The target is an acyl carrier protein from Actinomycetes.

Target sequence: MSENPVVRDVDTVNESEVFDGIVSMLAEMLAEFDVDPSEIGRDTEFHDDLEMESIDLVALSGLLRERWGDQVNFAQFIAGMELEQIMHVTVGQLVRFVVDSVNNPSPGGEDQP

Starting binder: NEEEKEESQEKVLEFIIDLIEAIEKGEIKSEIEREQAIEFAIALLEKLEENGIDDEIIKKLLKRIIDILKNQ

The two are predicted to dock like this:
């Protein structure tokens, strides 16, 4: 029976903590628009469900970078998507991207000769 | 299908234009967010280019991004 949120490796994150963090960011950004944070799920779309525009996504990207570091690159996230997916990006997709970015940062000194 | 691709192109095009306008008008307050906005605009533009949007549109949007970069 494991219930110990023990010393966590500060160099890694899991999906649950990233999701909670992103939901908190969205709740604060959208506080004036009566968004219920409990209604935000992994399938929630930023544009169609939360009515976020490009400037709002940029603000979110700034919060992500401040919270989880420069390796969280929103432009890189978009570059990996098909055109048809860009306007339908979901919270869950961003969570996965942030987790992957933090846990697998760009190799800076990988095996040079 | 082709109709969905055209709708996606139009929506993404509107999205990048709104973003470029926000940068040009100084509506993005944080320097970190401004840098990310520029990178975001470039990524969207590349996605449009990969999907065959008109070269004249690409050139116009790219020129606006370049002008943004030259002003800072």
């Amino acid at each position: 029976m494991s219930e110990n949120p023990v010393v966590r490796d500060v160099d890694t994150v899991n999906e649950s903590e990233v999701f909670d963090g992103i939901v908190s960011m969205l709740a604060e950004m959208l506080a004036e628009f009566d968004v219920d944070p409990s209604e935000i799920g992994r399938d929630t779309e930023f544009h169609d469900d939360l009515e976020m525009e490009s400037i709002d996504l940029v603000a979110l990207s700034g919060l992500l970078r401040e919270r989880w570091g420069d390796q969280v690159n929103f432009a890189q996230f978009i570059a990996g998507m098909e055109l048809e997916q860009i306007m339908h990006v979901t919270v869950g997709q961003l969570v996965r991207f942030v987790v992957d970015s933090v846990n697998n940062p760009s190799p800076g000194g990988e095996d040079q000769p | 299908n082709e109709e969905e691709k055209e709708e996606s192109q139009e929506k993404v095009l509107e999205f990048i234009i709104d973003l470029i306008e926000a940068i040009e008008k100084g509506e993005i307050k944080s320097e970190i967010e401004r840098e990310q906005a520029i990178e975001f605009a470039i990524a969207l533009l590349e996605k449009l280019e990969e999907n065959g949007i008109d070269d004249e549109i690409i050139k116009k949007l790219l020129k606006r991004i370049i002008d943004i970069l030259k002003n800072q």

All structures and binding effects described here come from computed predictions, not from measurements.

## Candidate 1

L19T+E39D changed both binder helices. L19 had packed against the target's S54 and hydrogen-bonded to it through the backbone, while E39 only grazed N73 and A75. Predicted binding held steady, so the starting design remained the current lead. T19 still hydrogen-bonded to S54 and D39 stayed marginal, which suggests that little of value was traded.

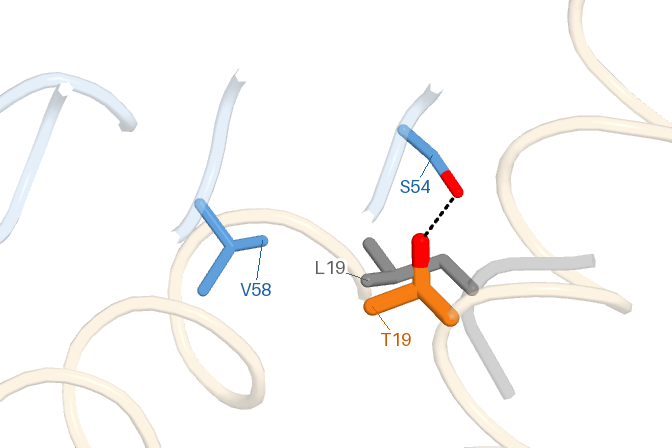
L19T near the target's S54 and V58, with the old side chain gray, the new one orange and target residues blue. Here and below, any dashes link polar atoms that lie close in one sampled model; the description keeps to bonds found in a majority of the models.

## Candidate 2

In S8Q+N51L, both old residues had rested on the target's L83, and S8 also on E84. Applied to the current lead, the pair disfavored predicted binding. Q8 shifted to M87 and a hydrogen bond with H88, while L51 stayed on L83. Losing the small serine's fit may have mattered, but the contacts offer no clear explanation.

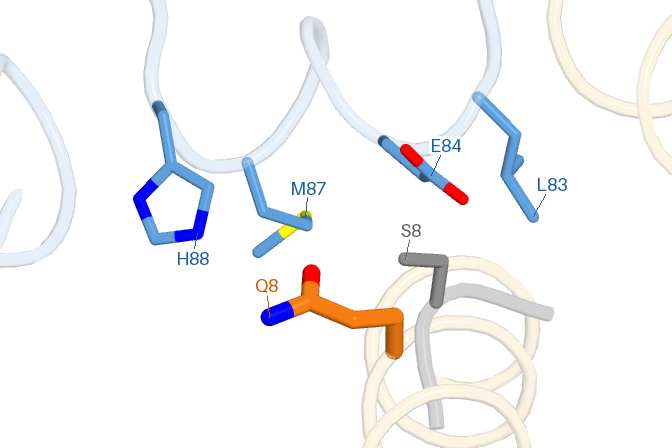
S8Q with the target's L83, E84, M87 and H88.

## Candidate 3

S8D+F15H replaced that serine and a phenylalanine lying across the target's E53, S54, L57 and M87. The modelled complex became less stable. D8 put a negative charge beside E84, and H15 hydrogen-bonded to S54 but lost E53 and L57. Charge repulsion and reduced hydrophobic cover could both have contributed.

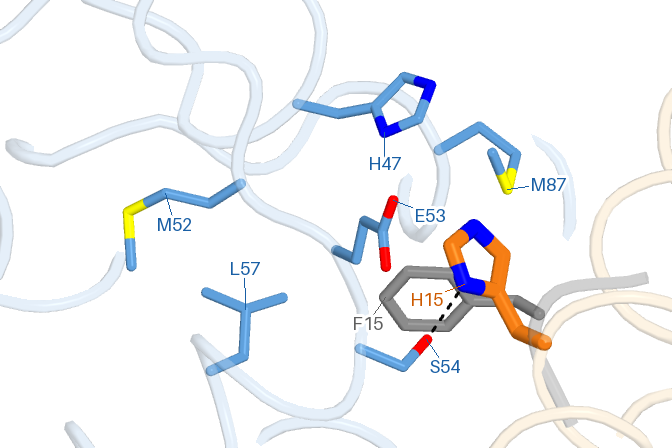
F15H among the target's E53, S54, L57 and M87.

## Candidate 4

F15S+I28W changed the same phenylalanine and a loop isoleucine that touched the target's I55. The binder was predicted to bind worse. S15 kept only a hydrogen bond to S54, and W28 found no consistent contact. As with histidine, a polar bond at position 15 apparently did not replace the phenylalanine's packing, though the loop change may share the blame.

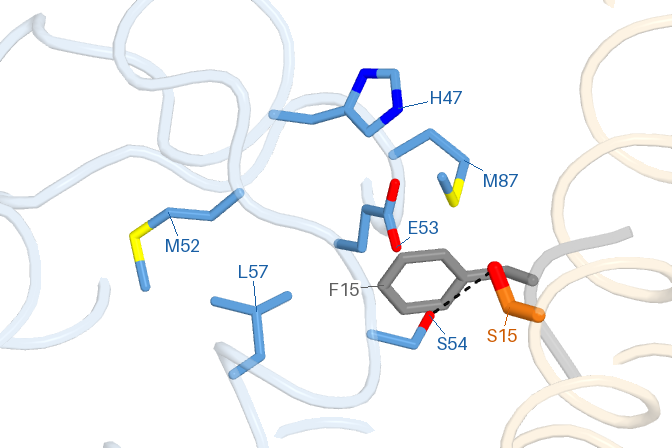
F15S facing the target's E53, S54, L57 and M87.

## Candidate 5

Next came Q36W+N51V. Q36 had hydrogen-bonded to the target's S61 and the G62 backbone and leaned on R65, while N51 touched L83. Predicted binding worsened. W36 lay against G62 and R65 without either hydrogen bond, and V51 stayed on L83. The lost bonds are a plausible cause, although both candidates with a hydrophobic residue 51 fared worse.

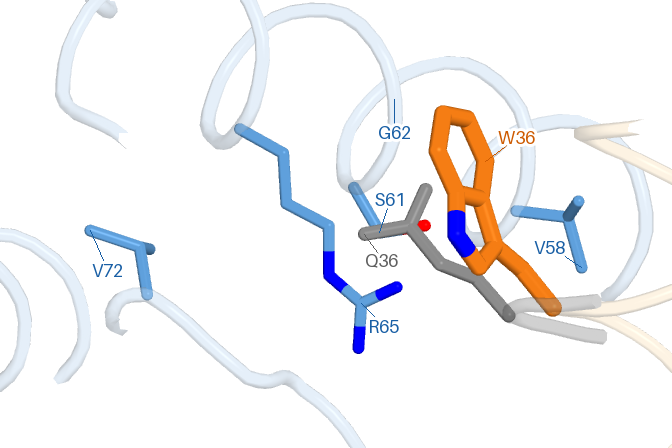
Q36W beside the target's S61, G62 and R65.

## Candidate 6

K5H+F40L altered a first-helix lysine that skimmed the target's L83 and E84, and a second-helix phenylalanine packed against L57, V58, F74 and I78. The pair favored binding in the prediction and became the current lead. H5 hydrogen-bonded to E84, while L40 kept only I78. The new bond may have helped, or leucine may have fitted the hydrophobic patch more easily; neither mutation was tested alone.

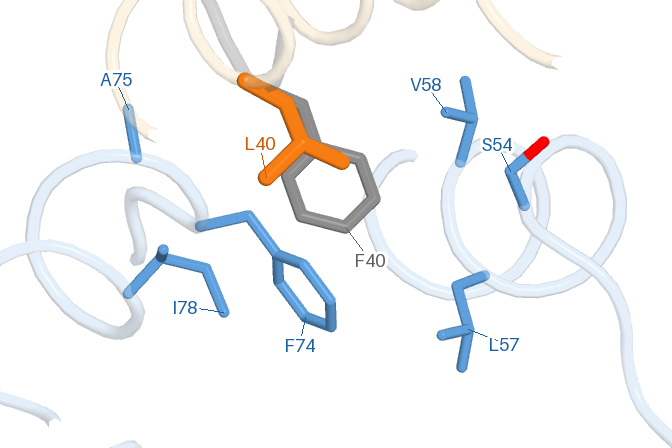
F40L against the target's L57, V58, F74 and I78.

## Candidate 7

With V12F+K47M, the old valine had sat on the target's L83, I86 and M87. K47 had hydrogen-bonded to the backbone of A79 and M81 while contacting A79 and I86. The complex was predicted to be much less stable. F12 lost M87, and M47 touched I78 and I86 but made neither bond. Lysine's amino group can donate to backbone carbonyls and methionine's side chain cannot, so an anchor was probably lost. Phenylalanine may also have crowded position 12.

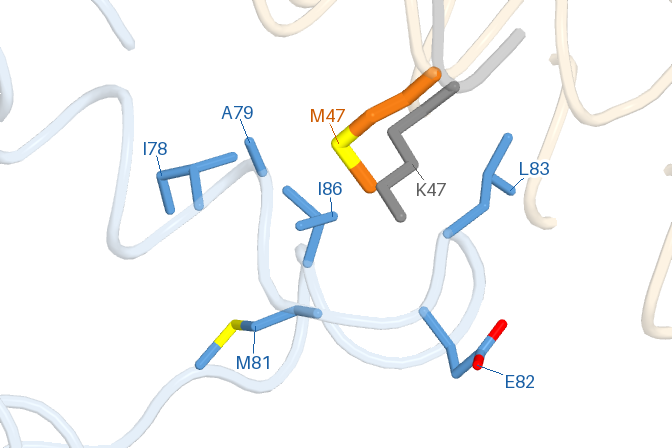
K47M near the target's I78, A79, M81 and I86.

## Candidate 8

E4A+E33L removed two binder glutamates: E4 had no lasting target contact, and E33 lay on V58. The binder was expected to bind no differently, and the pair was not kept. A4 remained unengaged and L33 still lay on V58, so leucine seemingly added nothing to the packing that glutamate's carbon chain supplied.

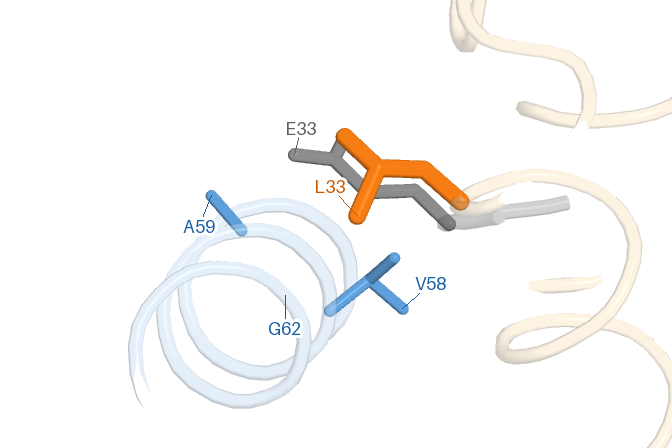
E33L beside the target's V58, A59 and G62.

## Candidate 9

In I28L+Q36R, the loop isoleucine had contacted the target's I55 and V58, and the glutamine S61 and R65. Predicted binding declined. L28 hardly reached V58, and R36 lost S61 while placing its positive charge next to R65. Repulsion and looser loop packing are both reasonable explanations.

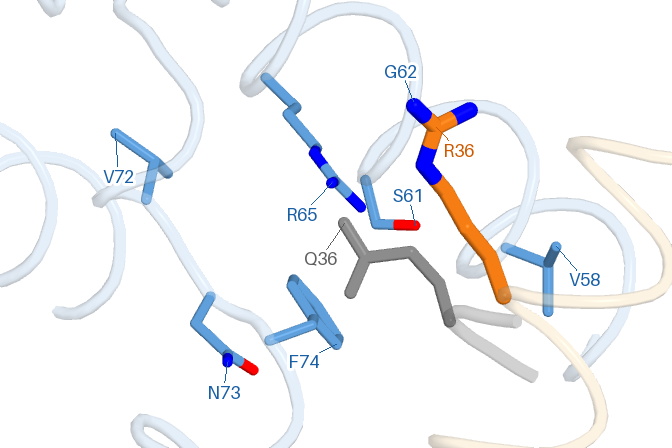
Q36R near the target's S61, G62 and R65.

## Candidate 10

F15W+D18I changed neighbors on the first helix. In the current lead, F15 covered the target's S54, L57 and M87, and D18 just brushed S54. The pair favored predicted binding and was carried forward as the current lead. W15 kept those contacts, added H47, E53 and I86, and hydrogen-bonded to E53 and, through the backbone, S54. I18 packed against E53 and I55. The larger indole, which also offers an NH donor, likely filled the site better, and removing an acid near E53 may have helped.

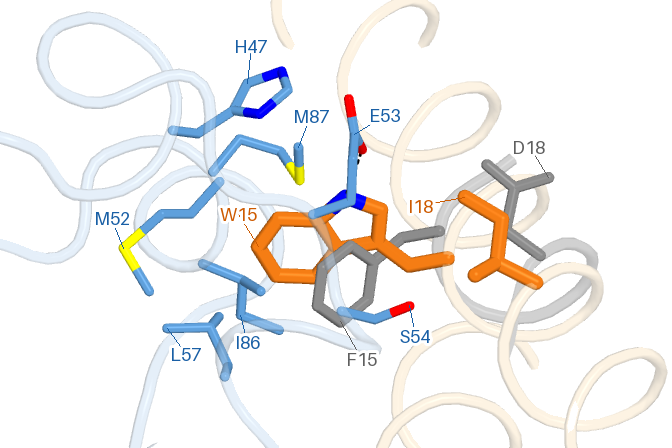
F15W and D18I with the target's H47, E53, S54, L57, I86 and M87.

## Candidate 11

K11Q+E33L replaced a lysine resting on the target's M87 and the glutamate on V58 and A59. The modelled complex was about as stable as before, leaving the current lead in place. Q11 kept M87 and L33 kept V58, suggesting that neither contact needed a charge.

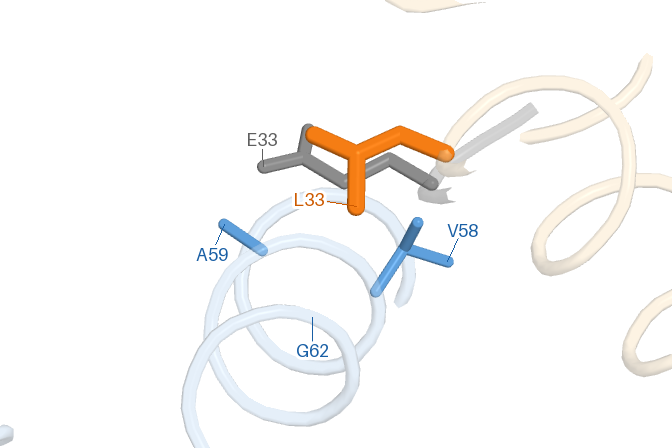
E33L next to the target's V58 and A59.

## Candidate 12

Before E4A+E39Q, the binder's E4 had only skirted the target's E84 and H88, and E39 had hydrogen-bonded to N73. The mutations made no real difference to predicted binding and were set aside. A4 made no stable contact, and Q39 preserved the N73 bond, which an amide can evidently form as well as an acid.

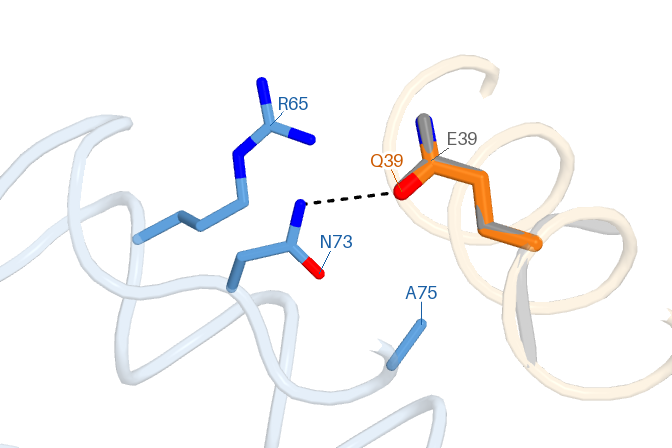
E39Q with the target's R65, N73 and A75.

## Candidate 13

K11Q+W15F changed the lysine on the target's M87 and the tryptophan spanning H47, E53, S54, L57, I86 and M87. Predicted binding worsened sharply. Q11 held M87, but F15 lost H47, I86 and the E53 hydrogen bond, and the binder's I18 and L19 came off I55. Since K11Q had been tolerated in candidate 11, losing the tryptophan was very likely the main cause.

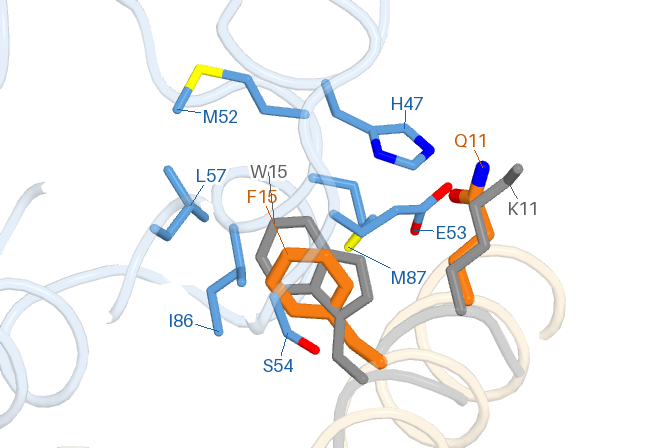
W15F and K11Q near the target's H47, E53, I86 and M87.

## Candidate 14

K11P+L40R again changed the lysine on M87, along with the leucine on the target's F74 and I78. Applied to the current lead, it strongly disfavored predicted binding. No reliable bound arrangement emerged, so new contacts could not be read. Proline tends to disrupt helices, and arginine would bring a charge into a hydrophobic patch; either might suffice.

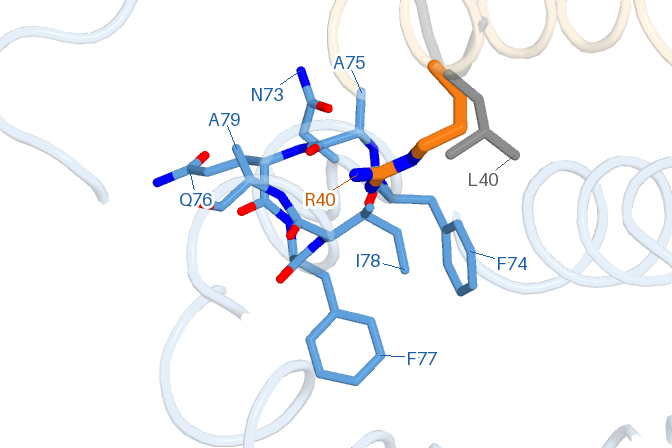
L40R, laid onto the earlier design's pose, near the target's F74 and I78.

## Candidate 15

In Q36E+L40I, the glutamine had hydrogen-bonded to the target's S61 and G62 backbone and touched R65, while the leucine contacted F74 and I78. The complex was expected to be about equally stable, so the current lead stood. E36 kept the S61 bond and exchanged the G62 bond for a salt bridge with R65. I40 packed against V58 and F74. Both looked like even trades, though opposing effects could have cancelled.

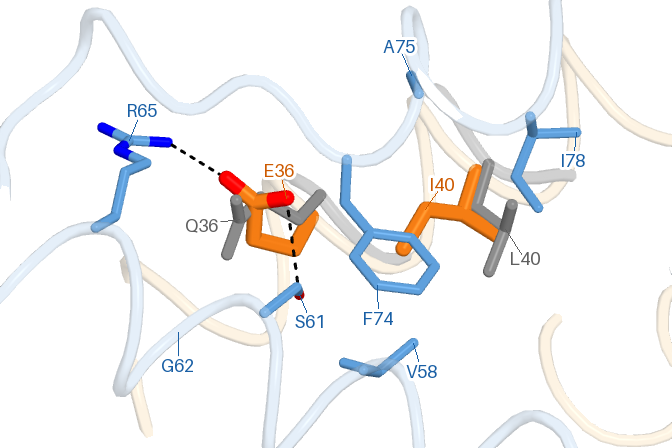
Q36E and L40I with the target's V58, S61, R65, F74 and I78.

## Candidate 16

Q36D+L44Q replaced the same glutamine and a second-helix leucine packed against the target's I78 and I86. The binder was predicted to bind far worse. D36 bonded to S61 and paired with R65, much as E36 had, but Q44 scarcely reached I78, and the binder's W15 lost I86. That points to a polar residue disturbing the hydrophobic center, although aspartate's shorter reach may also have cost something.

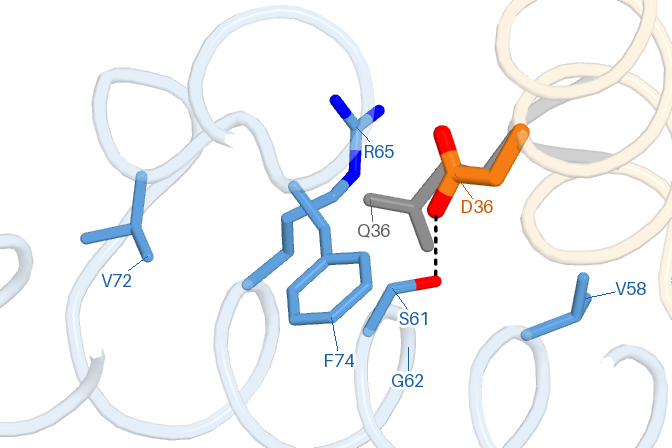
Q36D beside the target's S61, G62 and R65.

## Candidate 17

A37H+L40R changed an alanine lying against the target's V58 and the leucine on F74 and I78. Predicted binding deteriorated greatly, and the model could not place the binder with confidence. Both candidates carrying R40 ended this way, which implicates a buried charge, though histidine may also have been too bulky against V58.

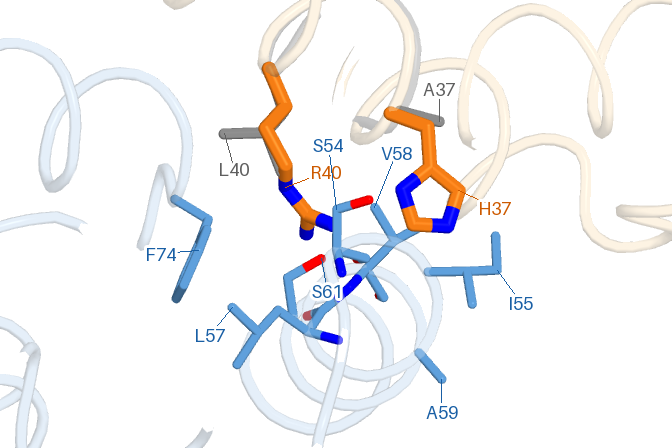
L40R and A37H, laid onto the earlier design's pose, near the target's L57, V58 and F74.

## What the target wants

The best design was candidate 10, carrying K5H+F15W+D18I+F40L. It was predicted to bind far better than the starting design, with a confidently modelled interface.

Final binder: NEEEHEESQEKVLEWIIILIEAIEKGEIKSEIEREQAIELAIALLEKLEENGIDDEIIKKLLKRIIDILKNQ

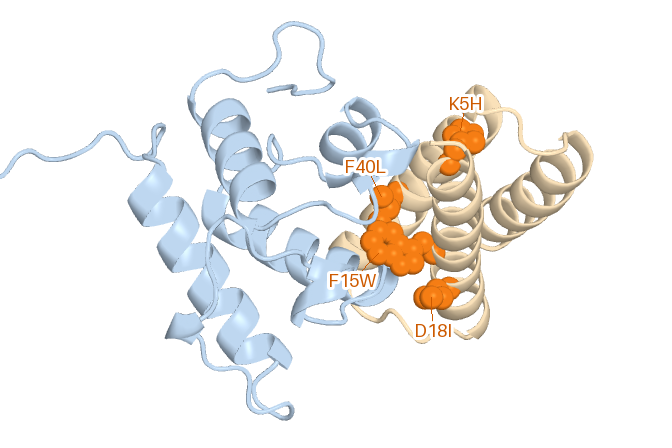
The final complex, with the target pale blue, the binder pale orange and side chains that differ from the start as orange spheres.

The predictions most clearly favor tryptophan at binder position 15, reaching the target's H47, L57, I86 and M87 while hydrogen-bonding to E53. They also favor hydrophobic residues around it and along the second helix: I18 by I55, a compact V12 on L83 and I86, leucine or isoleucine at 40 by F74, and L44 on I78 and I86.

Around that center, they favor polar side chains with suitable partners: H5 for the target's E84, K47 for the A79 and M81 backbone, and glutamine or glutamate at 36 for S61 and R65. Binder positions 4, 11, 33 and 39 tolerated some substitution without predicted gain.

Because mutations came in pairs, the warnings are inferences. The predictions argue against smaller or polar residues at 15, arginine at 40, glutamine at 44, proline at 11, extra bulk at 12 or 37, and like charges beside the target's E84 or R65. Replacing S8, I28 or N51 also appeared only in candidates predicted to bind worse.